A binder for this site on a WGR domain-containing protein from Cyanophyceae had to cope with mixed chemistry. Arginines and acidic residues lay side by side on the target's strands, while nearby loops offered leucine, phenylalanine and tryptophan. A side chain that suited one neighbour could easily repel or crowd the next. All structures and binding effects described here were predicted by computer, and none was measured in a laboratory.

The target sequence: MPTYEMELWQTHRWQKETRYYICRLEQDLFGQWLISSEWGGLRVGRRRLREELYDTYDLALARLEQVNRKRIRRKYERALW

The starting binder, a nanobody: QVQLQQSGGGLVQAGGSLRLSCAASGRTSSISSMGWFRQAPGKEREFVGGIYWSTGSITYADSVRGRFTISRDDAKATVYLQMNSLKPEDTAVYYCATGLRRESPYDDGPQDIWGQGTQVTVSS

In silico complex, binder last:
């Protein structure tokens, strides 16, 4: 098992009407920091995926914060699911 | 579900070569990466090398660069580790692992699947 710093991992789920957006701060199998994003419609099985690798935790964290601020600006609310 | 079948390994003299194989079966379309790790007695498991599936990008640990080569067969969802110029320090249990993309927005946590390992012993 790779050495994961799981206490630093975060998952943020967002919803607006019938749309959802999820972004995750994680590590990949090789220990690289990863921002994993997913979005689509809650009722229709259409999903979009994006993965972004970062050399450091701090760079990945900064990106995560940008993504979350954008959801707030676009009037998404935190999902309870 | 994804399952991993490891093969290869064994005993070899220093300077020799071995080839390890790791074949994935099941929902292999979810594979994002595959790689090799090893653990010597009394040591922590360490990264050996791996491949990102979509780009084909390969990376190696410094200790094996130039001696080990990773290759793959996309059609069989199989990764290989060719180990040349083996040293006693390469003695370890070798593990294949694969990183998987999530299939559901409700999934959390690591999505990795690991093989059971195979022993490689390099005698002097």
């Amino acid at each position: 098992m790779p050495t994961y710093e799981m206490e630093l991992w975060q998952t943020h789920r967002w919803q607006k009407e019938t749309r959802y957006y999820i972004c995750r701060l994680e590590q990949d199998l090789f220990g690289q920091w990863l921002i994993s994003s997913e979005w689509g419609g809650l009722r229709v099985g259409r999903r979009r995926l994006r993965e972004e690798l970062y050399d450091t935790y701090d760079l990945a964290l900064a990106r995560l914060e940008q993504v979350n601020r954008k959801r707030i600006r676009r009037k998404y609310e935190r999902a309870l699911w | 579900q994804v399952q991993l079948q490891q093969s290869g390994g064994g005993l070899v003299q220093a300077g020799g070569s071995l080839r390890l194989s790791c074949a994935a079966s099941g929902r292999t379309s979810s594979i994002s990466s595959m790689g090799w790790f090893r653990q010597a007695p009394g040591k922590e498991r360490e990264f050996v090398g791996g491949i990102y599936w979509s780009t084909g990008s390969i990376t190696y640990a410094d200790s094996v660069r130039g001696r080990f080569t990773i290759s793959r067969d996309d059609a069989k969802a199989t990764v290989y580790l060719q180990m040349n110029s083996l040293k006693p320090e390469d003695t370890a249990v070798y593990y294949c692992a694969t990183g998987l993309r999530r299939e559901s927005p409700y999934d959390d946590g690591p999505q990795d699947i690991w093989g059971q390992g195979t022993q490689v012993t390099v005698s002097s």

Residues are numbered sequentially along each chain, without an antibody numbering scheme. In the starting model, the binder's Ser33, Phe37, Phe47 and Tyr52 gathered around the target's Asp28–Leu29–Phe30 stretch, and its long CDR3 loop reached the target's Arg13, Arg24, Glu26 and Trp81. This was the first baseline, the best design so far. Each design was built on the baseline and compared with it.

The predicted consequence of Ser33Asp, in CDR1, was roughly preserved binding. Serine had rested against the target's Phe30. Aspartate kept that contact and added Leu29, but brought a negative charge near the target's Asp28. Gain and cost may have cancelled, and the baseline stood.

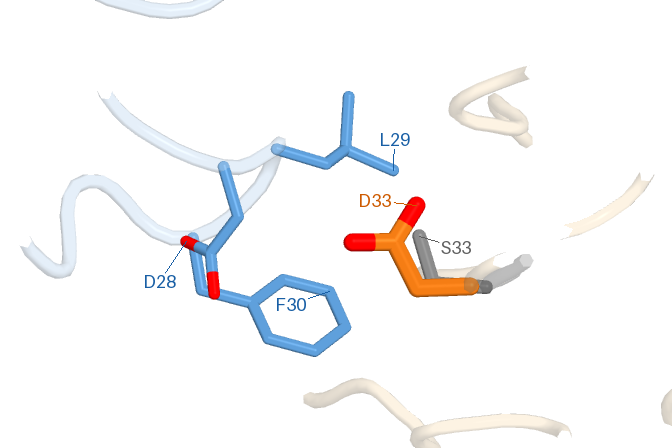
Ser33Asp beside the target's Asp28, Leu29 and Phe30, with the old side chain gray, the new one orange and target residues blue. Dashes in these pictures mark polar contacts in a single prediction; only those that persist from model to model count as bonds in the text.

The model suggested that Met34Phe with Arg102Ala hindered recognition of the target. Position 34 only grazed the target's Leu29 and Phe30 with either side chain. Arg102, in CDR3, had lain against the target's Arg24, despite their like charges, and formed a salt bridge with Glu26. Alanine kept only a backbone hydrogen bond to the target's Arg47. The lost bridge was a plausible cause, though the mutations were not separated, and neither was kept.

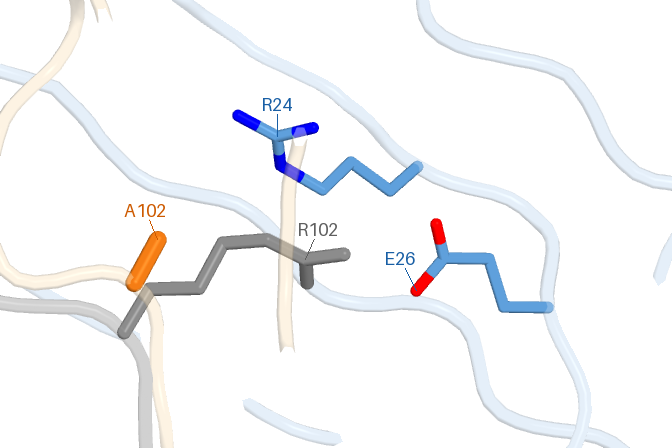
Arg102Ala with the target's Arg24 and Glu26.

Arg102Leu, made alone, also underperformed the baseline in the prediction. Leucine retained the packing on the target's Arg24 and removed the charge repulsion, but could not pair with Glu26. Filling the space was apparently insufficient, so arginine stayed.

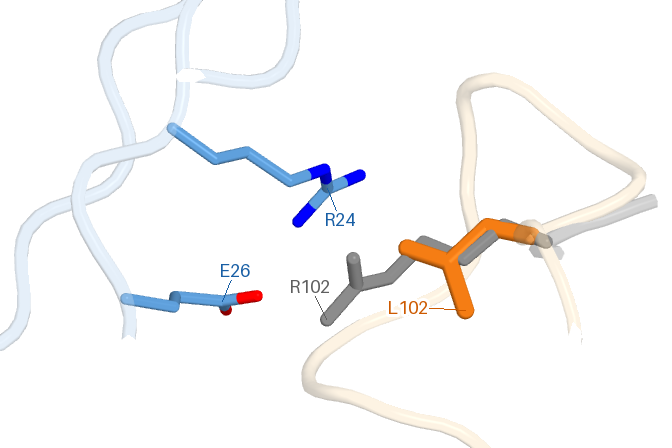
Arg102Leu with the target's Arg24 and Glu26.

With Tyr52Asp and Tyr106Trp, the binder was predicted to bind far more weakly than the baseline. Tyr52, in CDR2, had hydrogen-bonded to the target's Asp28 and packed against Asp28, Phe30 and Leu53, while Tyr106 had leaned on Trp81. The variant could not be placed reliably, so its contacts were unknown. Trading a ring for a carboxylate near Asp28 looked costly, but the bulkier tryptophan could also have mattered. Both were dropped.

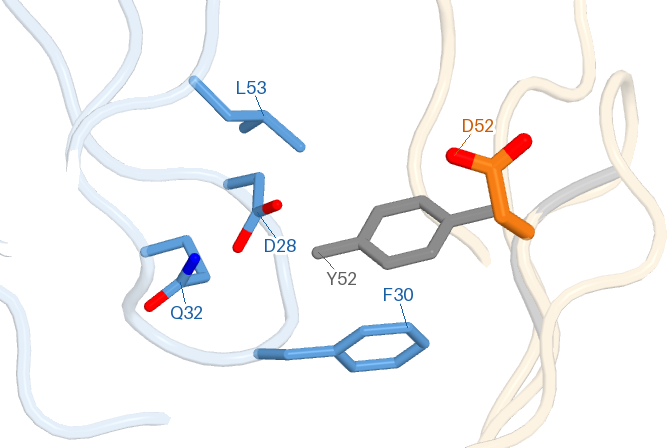
Tyr52Asp, laid onto the earlier design's pose, with the target's Asp28, Phe30, Gln32 and Leu53.

Modelling suggested that, with Pro110Phe and Asp112Thr, the binder retained about the same affinity. Proline had touched the target's Tyr4, Met6 and Trp9, whereas phenylalanine touched only Trp9. Threonine kept the aspartate's contact with Leu29 but lost its hydrogen bond and packing with Tyr4. The Tyr4 and Met6 contacts therefore seemed dispensable, although a new hydrogen bond from the binder's Ser32 to the target's Glu51 might have compensated. The baseline was unchanged.

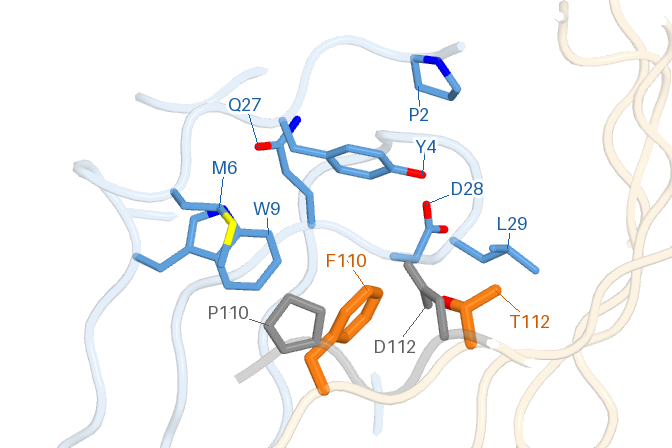
Pro110Phe and Asp112Thr among target residues including Tyr4, Met6, Trp9 and Leu29.

Once Gly99Arg was in the sequence, predicted affinity was higher. This CDR3 glycine had scarcely reached the target's Leu29. Arginine packed along Asp28 and Leu29 and hydrogen-bonded to the backbone of Gln27, probably using both its long aliphatic stem and its polar tip. Further along the loop, the binder's Asp108 exchanged its salt bridge with the target's Arg24 for a backbone hydrogen bond. This design became the baseline.

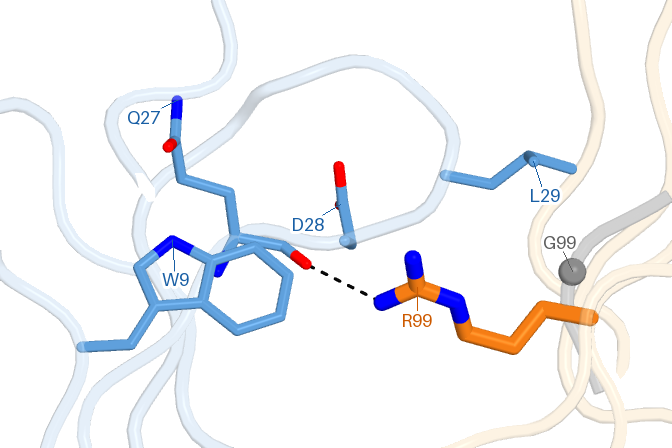
Gly99Arg with the target's Trp9, Gln27, Asp28 and Leu29.

The computed consequence of Arg99His was weakened binding. Histidine merely brushed the target's Leu29 and Leu34, giving up the packing and the hydrogen bond to Gln27. New polar contacts elsewhere did not make up the difference. Since both glycine and histidine fell short, reach appeared to matter here, and Arg99 was retained.

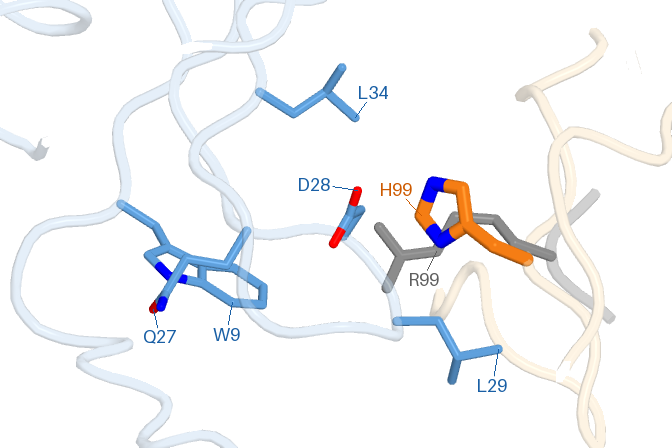
Arg99His with the target's Gln27, Asp28, Leu29 and Leu34.

The model suggested that Ser32Arg with Leu100Pro enhanced recognition of the target. Neither original residue had held a consistent contact in the baseline. Arg32 now formed a salt bridge with the target's Glu51, as did the binder's existing Arg101. Pro100 made no lasting contact, but proline restricts the backbone and might have helped orient its neighbour. The credit could not be divided, and both mutations entered the baseline.

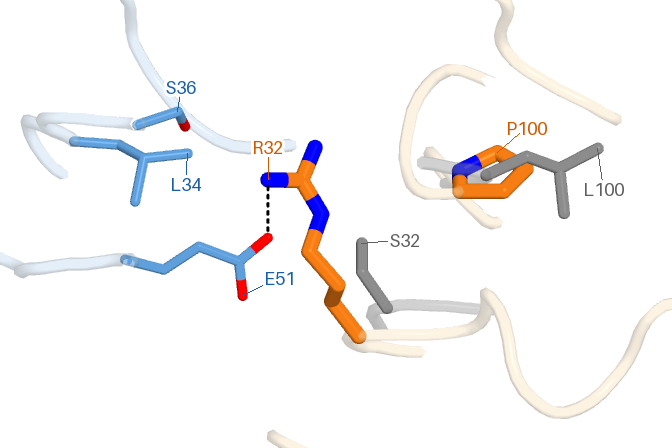
Ser32Arg and Leu100Pro with the target's Leu34, Ser36 and Glu51.

Ser33Asp, made on this new background, roughly matched the baseline in predicted binding. Aspartate again added the target's Leu29 to serine's contact with Phe30, this time without a close approach to Asp28. The extra contact brought no clear benefit, so serine remained.

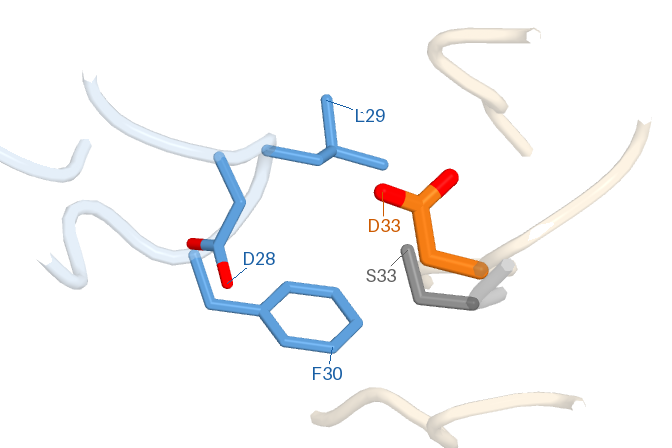
Ser33Asp with the target's Asp28, Leu29 and Phe30.

With Ser33Asp and Asp112Gly together, the binder was expected to bind far more weakly than the baseline. Asp33 now packed on the target's Leu29 instead of Phe30, and glycine lost Asp112's marginal contact with Leu29. The binder's Arg99 also left Leu29, and its framework Arg45 lost packing and a backbone hydrogen bond with the target's Met1. Because Ser33Asp alone had been neutral, the damage pointed to Asp112Gly, at least in this combination. Glycine may have loosened the base of CDR3. The pair was discarded.

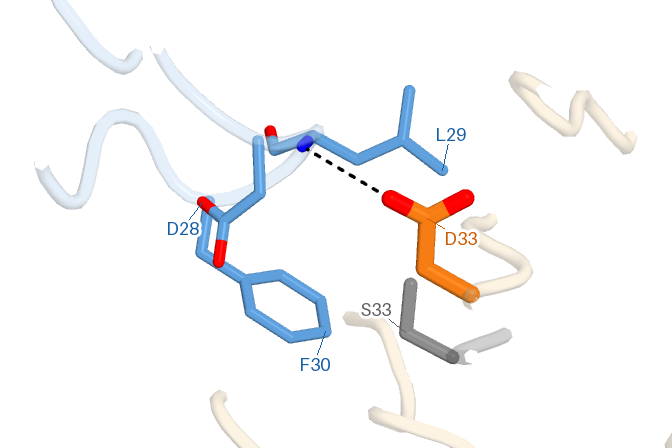
Ser33Asp with the target's Asp28, Leu29 and Phe30.

Modelling suggested that, with Gly50Met and Asp108Glu, the binder lost affinity. Glutamate kept aspartate's salt bridge to the target's Arg13 and backbone hydrogen bond to Arg24. Methionine packed on the target's Phe30, which glycine had hardly touched, but the binder's Ser33 and Tyr52 lost their hold on that ring. The new bulk may have displaced useful neighbours, though a cost from the longer glutamate could not be excluded. Neither was carried forward.

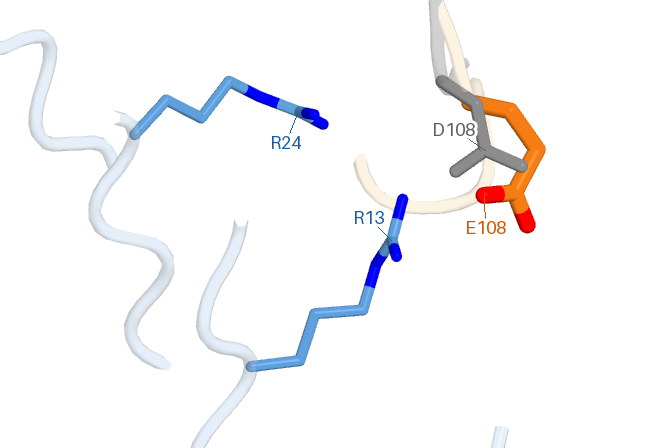
Asp108Glu with the target's Arg13 and Arg24.

Once Asp112Leu was in the sequence, computed affinity was lower. Leucine, like aspartate, only skimmed the target's Leu29, so its hydrophobic surface gained little. As in the glycine design, the binder's Arg45 lost its backbone hydrogen bond to the target's Met1. Position 112 seemed to act indirectly, and the earlier tolerance of threonine suggested that charge was not essential. Aspartate stayed.

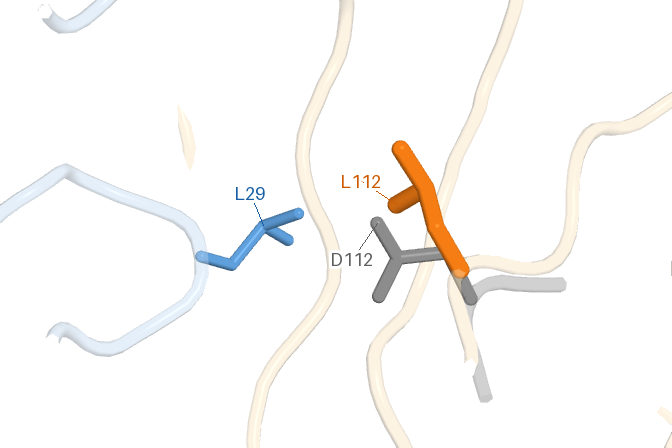
Asp112Leu with the target's Leu29.

The predicted consequence of Arg102Asp was weakened binding. Aspartate turned the repulsion with the target's Arg24 into a salt bridge, but gave up the packing on Arg24 and the bridge to Glu26, which the binder's Arg32 picked up. Alanine, leucine and aspartate had all severed the link between position 102 and Glu26, suggesting that it was worth an awkward neighbour. Arginine was kept.

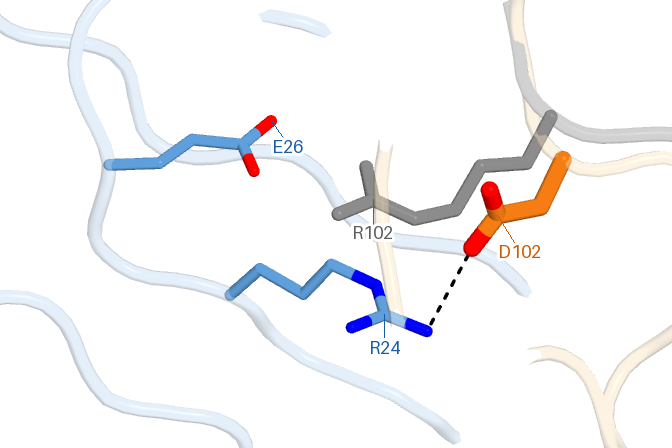
Arg102Asp with the target's Arg24 and Glu26.

The model suggested that Arg32Glu with Tyr106Asn greatly hindered recognition of the target. Glutamate replaced the salt bridge to the target's Glu51 with a like-charge encounter. Asparagine still touched the target's Trp81, although without tyrosine's broad ring. Either change could have contributed to the loss, and the baseline stood.

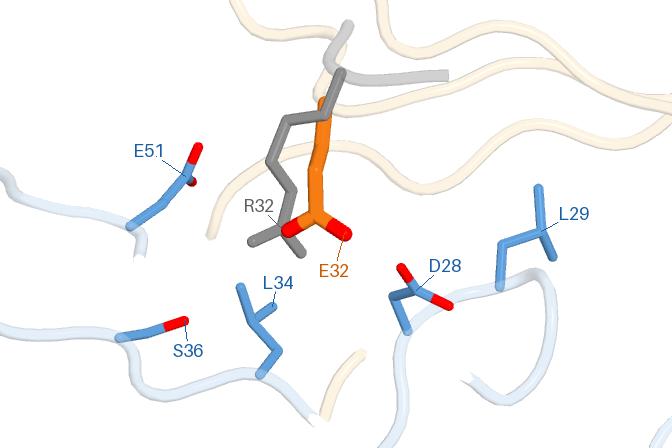
Arg32Glu with target residues including Leu34, Ser36 and Glu51.

Gly35Leu with Arg101Gly fell far short of the baseline in the prediction. Gly35 had been in faint contact with the target's Leu29 and Phe30, and Arg101 had packed against Glu51 and paired with its charge. No trustworthy arrangement of the complex emerged. Leucine may have crowded the target's loop, or glycine may have left position 101 too bare and flexible. Both were set aside.

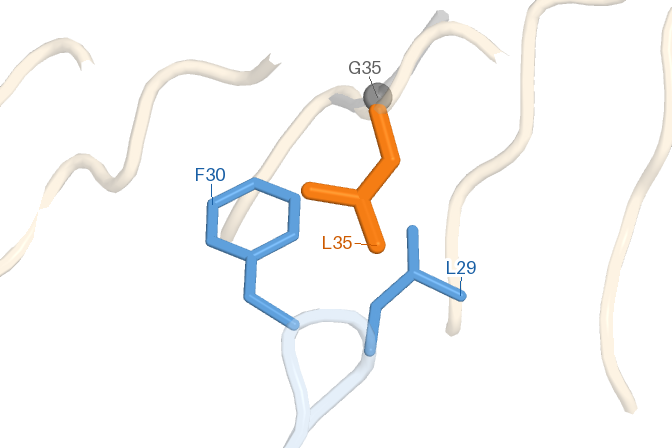
Gly35Leu, laid onto the earlier design's pose, with the target's Leu29 and Phe30.

With Arg101Trp, the binder was predicted to bind more strongly than the baseline. Tryptophan surrendered arginine's salt bridge with the target's Glu51, but spread across Ser36, Leu49, Arg50 and Glu51. The binder's Arg32 still paired with Glu51 and gained a hydrogen bond to Ser36. With that charge already partnered, a broad ring was probably more useful than another arginine. The mutation was kept.

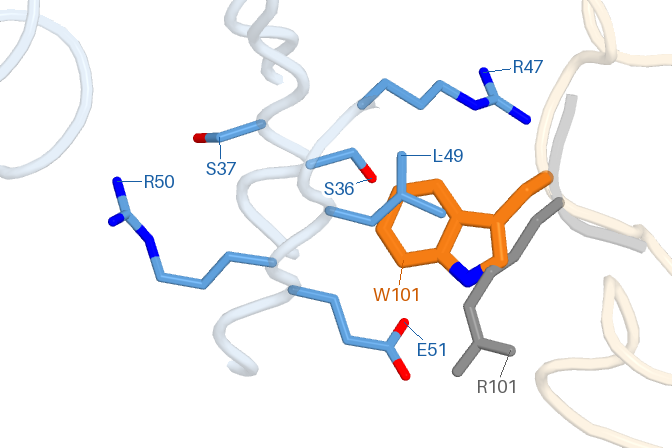
Arg101Trp with target residues including Ser36, Leu49, Arg50 and Glu51.

That design was the best overall. It carried Ser32Arg, Gly99Arg, Leu100Pro and Arg101Trp, had a confidently modelled interface, and was predicted to bind far better than the starting nanobody.

Its sequence: QVQLQQSGGGLVQAGGSLRLSCAASGRTSSIRSMGWFRQAPGKEREFVGGIYWSTGSITYADSVRGRFTISRDDAKATVYLQMNSLKPEDTAVYYCATRPWRESPYDDGPQDIWGQGTQVTVSS

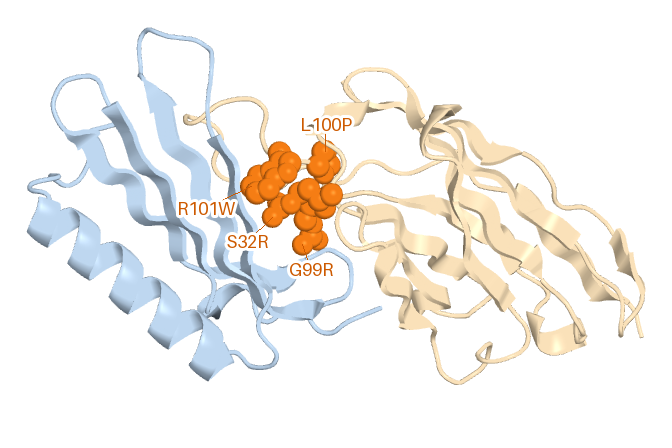
The whole final complex, with the target pale blue, the binder pale orange and side chains that differ from the start as orange spheres.

For this target, the predictions favored arginine at binder position 99 to reach the Gln27 backbone and Leu29, arginine at 102 to pair with Glu26, and tryptophan at 101 to cover the strand around Leu49. They also favored arginine at 32, facing Glu51, together with proline at 100. The best model retained Tyr52 against the target's Asp28 and Phe30, Tyr106 against Trp81, Asp107 and Asp108 beside Arg13 and Arg24, and Arg45 against Met1, though their individual contributions were not isolated. The predictions argued against shorter side chains at 99 or 102 and against glycine or leucine at 112. Less certainly, because the evidence came from paired mutations, they disfavored acids at 32 or 52 and added bulk at 35 or 50, near the target's Leu29 and Phe30.